User: How does a nanobody grip a site where greasy side chains sit among exposed backbone and acidic groups? The target is a zinc finger CHCC-type domain-containing protein from Alphaproteobacteria.

Target sequence: MADNIVPHFHNDAGVPVIEIGSHEFMCVGANPPFDHPHVFLDLGNDNEIICPYCSTLYRYAPDLAAGEARPPECVLKDVA

Starting nanobody: EVQLVESGGGLVQPGRSLTLSCAASGFTSDIHAMGWYRQAPGKQRELVAAIVGIRTRYIDSVRGRFTISRDNAKNSIYLQMNSLRPEDTALYYCARTDVDEDHDRAKMYWGQGTQVTVSS

Computed backbone of the complex, before any changes:
């Protein structure tokens, strides 16, 4: 329970779609300090969601592990 | 209570146009994404077009034919669909992703859908 840290993703790469292996995650928009307010997004039973701050489209990819993204550079590595 | 209500679907011949409307009510957030998704028989629901702030985006198969727009006074979005093709046949859903009052979570809401059928 104490280790339920969700992955954080950004779109510095400016790709049209970020594929992700997690249903629950944070969108930060860009690497700090240019990030938008970190927003928790939950796909639920849906396959895609659009971030309401930066318009990034996230699509679930079942072949990715939790915490992974495609392209992989969209993972924010220094999550506290 | 929040609500999304789609309208404007129907049966049209290829090459013709339709305008879909989606009226939103009960939402209080200033920060949101709105868009249109579609689901053809036997396929997953897919994004068609979205609007976030002043930015619009479209999937490649509709770019140049479909236009999303918003009327903030009416809390509504529209999808102008020109040069319709049989492969555009689908149930079209209005969707909205809203940031909650604490501004740290977003939630997705769906309308009931409106059928568009493009057939000779």
């Amino acid at each position: 329970m104490a280790d339920n840290i969700v992955p954080h993703f950004h779109n510095d790469a400016g790709v049209p779609v970020i594929e992700i292996g997690s249903h629950e995650f944070m969108c930060v928009g860009a690497n700090p300090p240019f990030d938008h307010p970190h927003v928790f997004l939950d796909l639920g039973n849906d396959n895609e969601i659009i971030c309401p701050y930066c318009s990034t489209l996230y699509r679930y990819a079942p072949d990715l592990a939790a915490g992974e993204a495609r392209p992989p550079e969209c993972v924010l590595k220094d999550v506290a | 209570e929040v609500q999304l209500v789609e309208s404007g679907g129907g049966l049209v011949q290829p090459g013709r146009s339709l305008t879909l409307s989606c009226a939103a009510s009960g939402f209080t957030s200033d920060i949101h994404a709105m868009g249109w998704y579609r689901q053809a028989p036997g396929k997953q629901r897919e994004l068609v077009a979205a609007i976030v702030g002043i930015r619009t985006r479209y999937i490649d198969s509709v770019r140049g034919r479909f236009t999303i727009s918003r009327d903030n006074a009416k809390n509504s979005i529209y999808l102008q669909m020109n040069s319709l093709r049989p492969e555009d046949t689908a149930l079209y859903y209005c969707a909205r992703t809203d940031v909650d009052e604490d501004h740290d979570r977003a939630k997705m809401y769906w309308g009931q859908g409106t059928q568009v059928t493009v057939s000779s």

Model: It has to cover the nonpolar surface while giving partners to any polar groups it buries. The structures and outcomes here are all computed predictions, and real binding may differ.

At the start, the binder's three CDR loops gather around target Pro52, CDR3 pairs with the backbone of target Phe40, and the framework reaches target Asp46, Asn47 and Glu48. Numbering is sequential along each chain and follows no antibody scheme.

User: The first step swaps binder isoleucine 31 to phenylalanine. Which binds more tightly, the variant or the start?

Model: The start is predicted to. Either side chain at this CDR1 position rests on target Pro52 and Tyr53, but with phenylalanine the binder shifts. Its Gln44 and Leu47 lose their contacts, while its Tyr37 and Arg45 find new ones. The larger ring may fit only by displacing the binder.

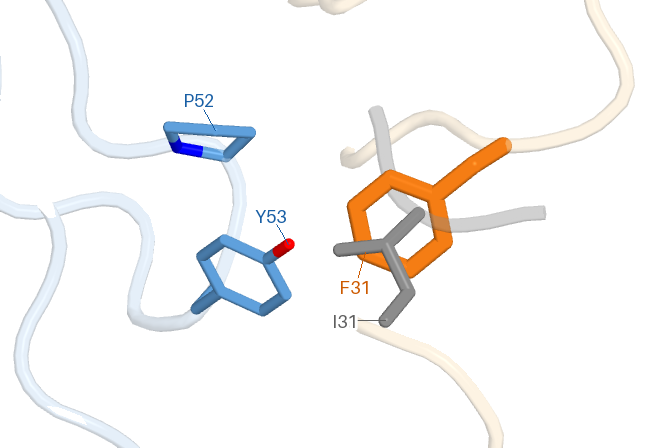
Binder isoleucine 31 (gray) to phenylalanine (orange), beside target Pro52 and Tyr53 (blue). Only one of the repeated predictions is pictured each time, with dashes for its possible hydrogen bonds; a bond that most other predictions lack is treated as absent in the text.

User: Does swapping binder valine 52 to leucine sacrifice binding strength?

Model: Yes, predicted strength falls. This CDR2 valine lies against target Pro52 and Ser55. Leucine meets target Tyr53 instead, and hydrogen bonds elsewhere rearrange, which suggests the longer side chain fits this space poorly.

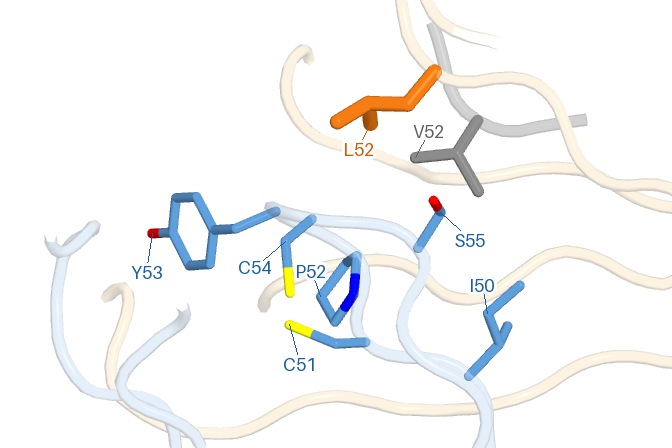
Binder valine 52 to leucine, with target Ile50 through Ser55.

User: Would you keep or drop binder histidine 103 to alanine?

Model: Either way, predicted binding doesn't shift. The CDR3 histidine only grazes target His38 and Tyr53, and alanine has no lasting contact, so there seems little to lose. Ties leave the best design so far unchanged.

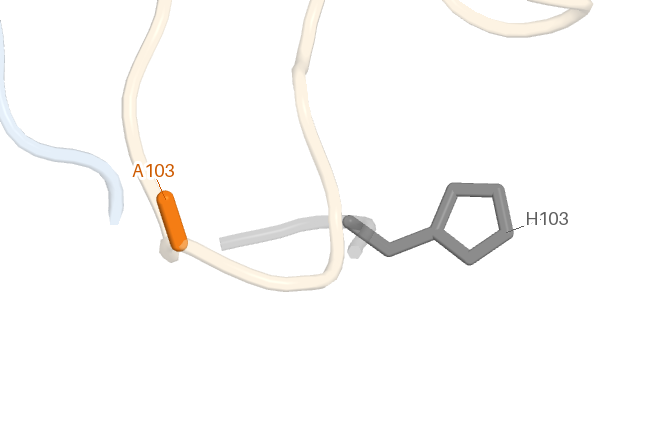
Binder histidine 103 to alanine, with the old binder overlaid on the new pose and no target residue near enough to draw.

User: Compare binder arginine 105 to glycine with the best design so far. Which holds more tightly?

Model: Neither; the predictions look equivalent. Arginine in CDR3 leans on target Phe40, whereas glycine just brushes it and Val39. Binder Ala50 gains contact with target Ile50, and binder Trp110 loses its hydrogen bond to target Asp46. These changes may offset each other.

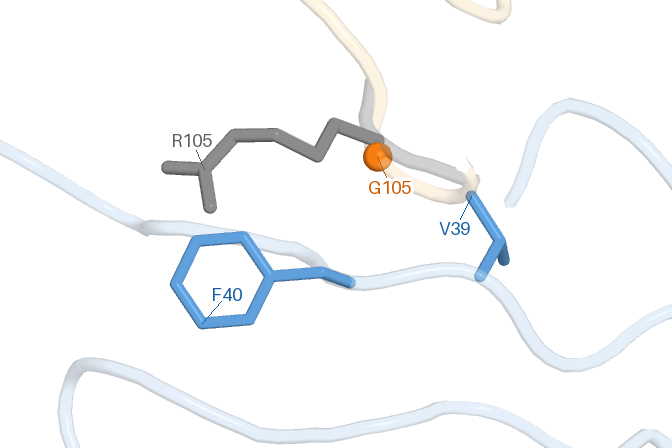
Binder arginine 105 to glycine, near target Val39 and Phe40.

User: Does binder arginine 105 to lysine cost any strength?

Model: No, modelled strength is preserved. Lysine also lies against target Phe40, plausibly using its hydrocarbon stem as arginine does. The hydrogen bond from binder Gln44 to target Asn47 disappears without evident cost.

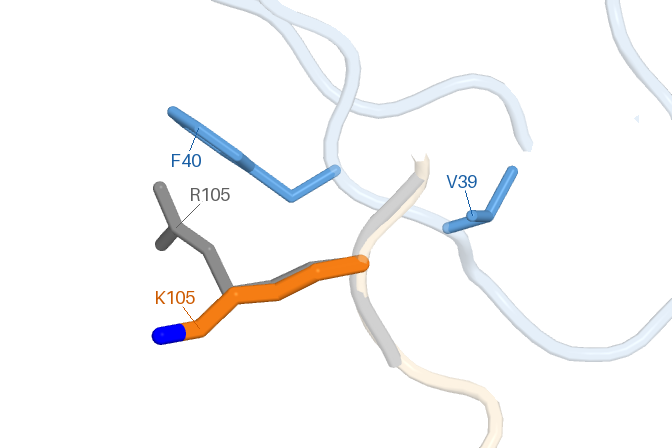
Binder arginine 105 to lysine, near target Val39 and Phe40.

User: Would you keep a double swap in the binder, arginine 57 to leucine and aspartate 104 to phenylalanine?

Model: It makes no clear difference to predicted binding. In CDR2, leucine gives up arginine's hydrogen bonds to the backbone of target Pro16 and Ser55, and its contact with target Leu57, but sits against target Ile50 and Ser55. In CDR3, phenylalanine retains the backbone bond to target Phe40 and adds contact with target Pro37. One swap could be masking the other.

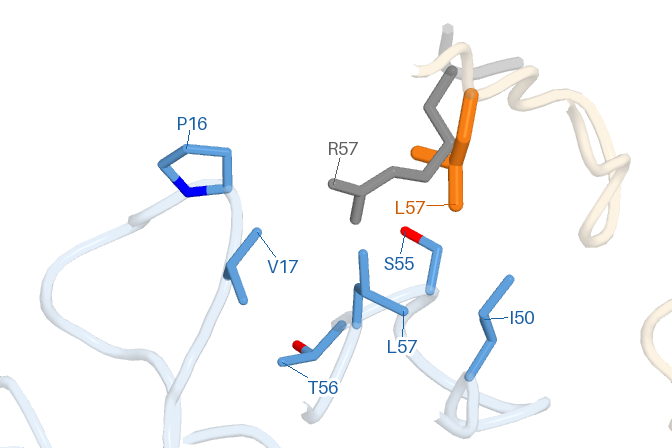
Binder arginine 57 to leucine, with target residues including Pro16, Ile50, Ser55 and Leu57.

User: Which binds better, binder arginine 55 to isoleucine or the best design so far?

Model: They are predicted to be about equal. The CDR2 arginine donates a hydrogen bond to the backbone of target Cys54, while isoleucine merely skims target Ser55. That bond apparently adds little, perhaps because water can replace it.

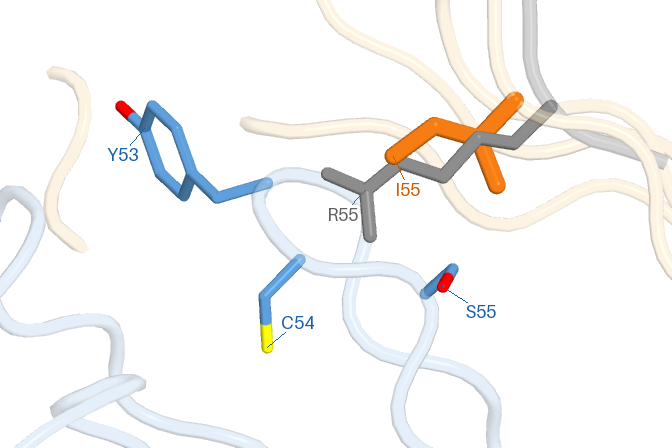
Binder arginine 55 to isoleucine, beside target Tyr53, Cys54 and Ser55.

User: Does binder isoleucine 31 to arginine sacrifice strength?

Model: Yes, binding is expected to weaken. Isoleucine covers target Pro52 and Tyr53, but the arginine variant cannot be placed reliably on the target, so there are no trustworthy contacts to explain the loss.

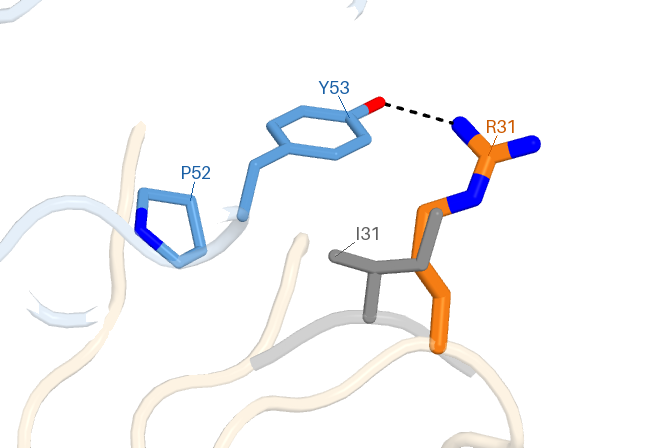
Binder isoleucine 31 to arginine, with target Pro52 and Tyr53.

User: Keep or drop binder arginine 55 to glycine?

Model: Either; computed binding stays level. The bond to target Cys54 goes, and glycine makes no stable contact. Together with the isoleucine result, this suggests the side chain is dispensable.

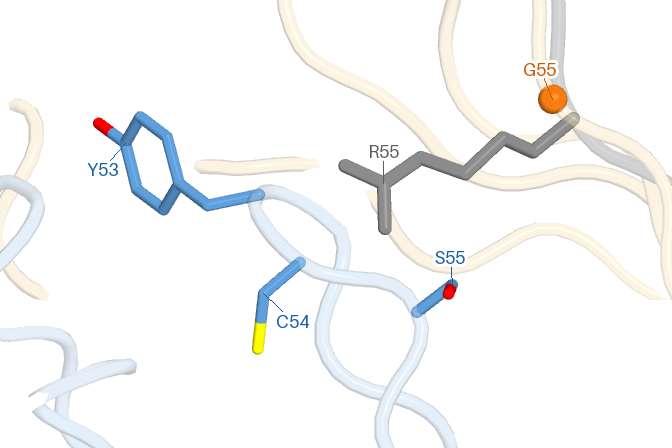
Binder arginine 55 to glycine, beside target Tyr53, Cys54 and Ser55.

User: Set binder valine 52 to methionine against the best design so far. Which is tighter?

Model: The best design so far, by prediction. Methionine trades target Pro52 and Ser55 for Cys54, and the binder moves, pulling its Leu47 off target Glu48 and Leu57. As with leucine, extra length seems to disturb a close fit.

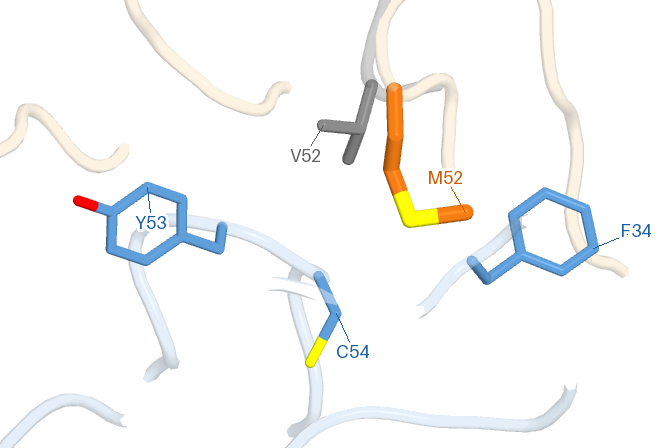
Binder valine 52 to methionine, with the old binder overlaid on the new pose, near target Phe34, Tyr53 and Cys54.

User: Does binder alanine 33 to phenylalanine give up any strength?

Model: Yes, predicted binding weakens. The ring keeps this CDR1 position's contact with target Pro52 and adds Ile50, yet binder Gln44 and Trp110 lose their hydrogen bonds. Both bonds vanish in other steps without penalty, so crowding may be the better explanation.

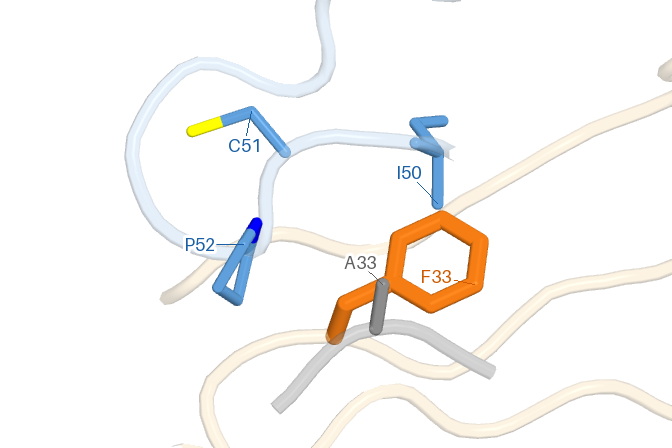
Binder alanine 33 to phenylalanine, with target Ile50, Cys51 and Pro52.

User: Would you keep binder aspartate 104 to tyrosine?

Model: Either way, expected binding is unchanged. Both residues bond backbone to backbone with target Phe40, an interaction that needs no particular side chain. The start remains the best design so far.

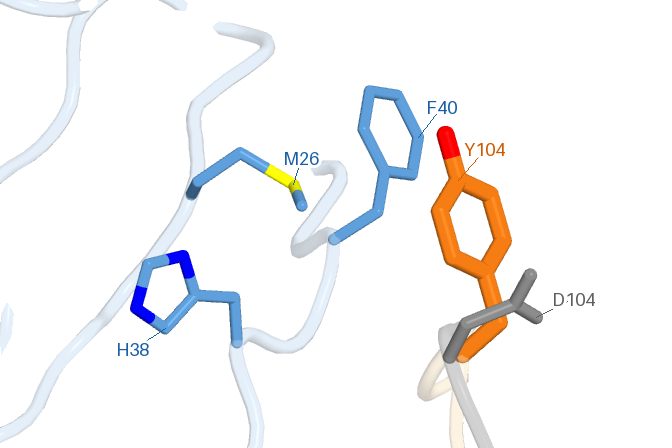
Binder aspartate 104 to tyrosine, with target Met26, His38 and Phe40.

User: Compare binder threonine 97 to valine with that design. Which binds more tightly?

Model: The valine variant is predicted to, and it becomes the best design so far. This CDR3 position still touches target Pro52 and now reaches target Ile49. Replacing a hydroxyl with a methyl adds almost no bulk and probably suits those nonpolar neighbors.

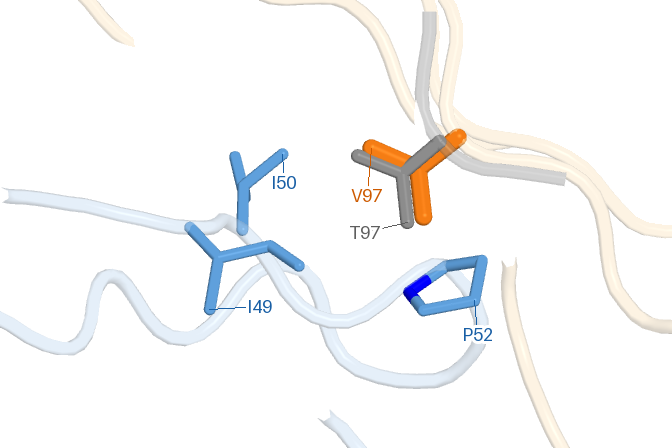
Binder threonine 97 to valine, with target Ile49, Ile50 and Pro52.

User: On top of that, does binder methionine 108 to arginine sacrifice strength?

Model: No, predicted strength improves, and the swap is carried forward. Methionine in CDR3 simply rests on target Ile49. Arginine preserves that contact, lies against target Asp46 with a salt bridge, and hydrogen-bonds to the backbone of target Leu43 and Glu48. Binder Arg45 also gains a salt bridge to target Asp46. The new side chain's stem seems to stand in for methionine while its charged tip satisfies nearby oxygens.

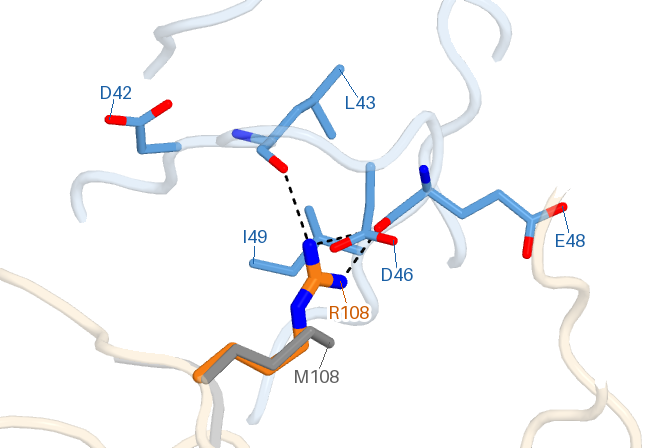
Binder methionine 108 to arginine, with target Asp42, Leu43, Asp46, Glu48 and Ile49.

User: Keep or drop binder isoleucine 31 to lysine?

Model: Modelled binding doesn't shift, so isoleucine stays. Lysine touches target Pro52 and Tyr53 just as isoleucine does, presumably through its flexible stem. Positive charge alone therefore seems unlikely to explain arginine's result here, though that swap is made on a different background.

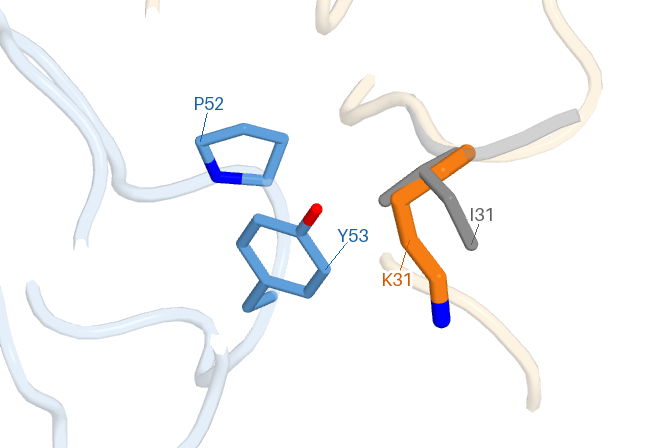
Binder isoleucine 31 to lysine, beside target Pro52 and Tyr53.

User: Take binder valine 97 to threonine together with aspartate 104 to glycine. Which is tighter, this variant or the best design so far?

Model: The variant, by prediction, so both swaps are kept. In this background, valine and threonine each touch only target Pro52. Glycine retains the backbone bond to target Phe40, and binder Arg108 sits less closely against target Asp46 while keeping its salt bridge. These contacts don't explain the gain. Glycine might relax the loop or remove an unfavorable charge, but neither swap is isolated here.

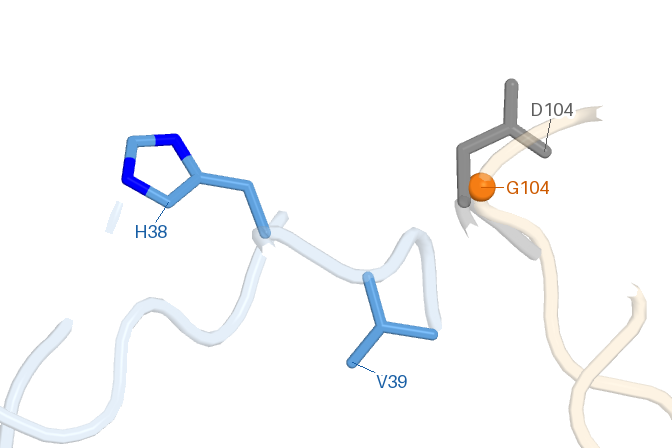
Binder aspartate 104 to glycine, near target His38 and Val39.

User: Which design is best overall?

Model: That one, which is predicted to bind far better than the start, with a confidently modelled interface. With binder Thr97 restored, its net swaps are aspartate 104 to glycine and methionine 108 to arginine.

Final nanobody: EVQLVESGGGLVQPGRSLTLSCAASGFTSDIHAMGWYRQAPGKQRELVAAIVGIRTRYIDSVRGRFTISRDNAKNSIYLQMNSLRPEDTALYYCARTDVDEDHGRAKRYWGQGTQVTVSS

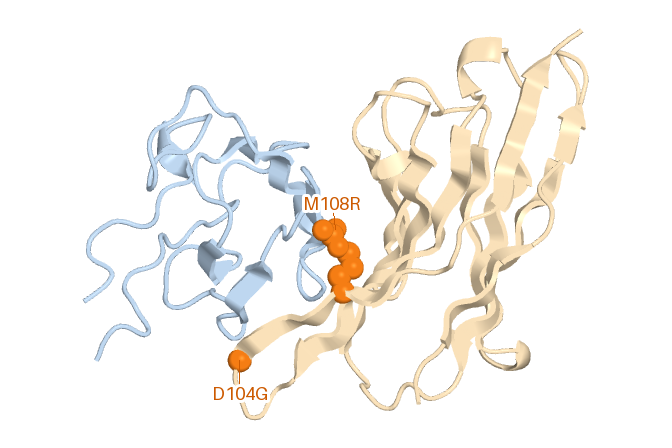
The final complex, with the target pale blue, the binder pale orange and side chains that differ from the start as orange spheres.

User: So what does this target want from a binder?

Model: The predictions favor compact side chains around target Pro52: binder Ala33, Val52, and threonine or valine at 97, with isoleucine or lysine at 31 against target Tyr53. They favor arginine at binder 108, combining nonpolar contact with bonds to target Asp46 and the nearby backbone. Binder Arg45, Leu47, Val99 and Trp110 also line the interface, though no swap tests them.

Binder 104 and 106 hold target Phe40 through their backbones, with glycine at 104 in the best design, and the side chains at binder 55, 103 and 105 look replaceable. What the predictions discourage is added bulk around target Pro52: phenylalanine at binder 31 or 33, arginine at 31, and leucine or methionine at 52.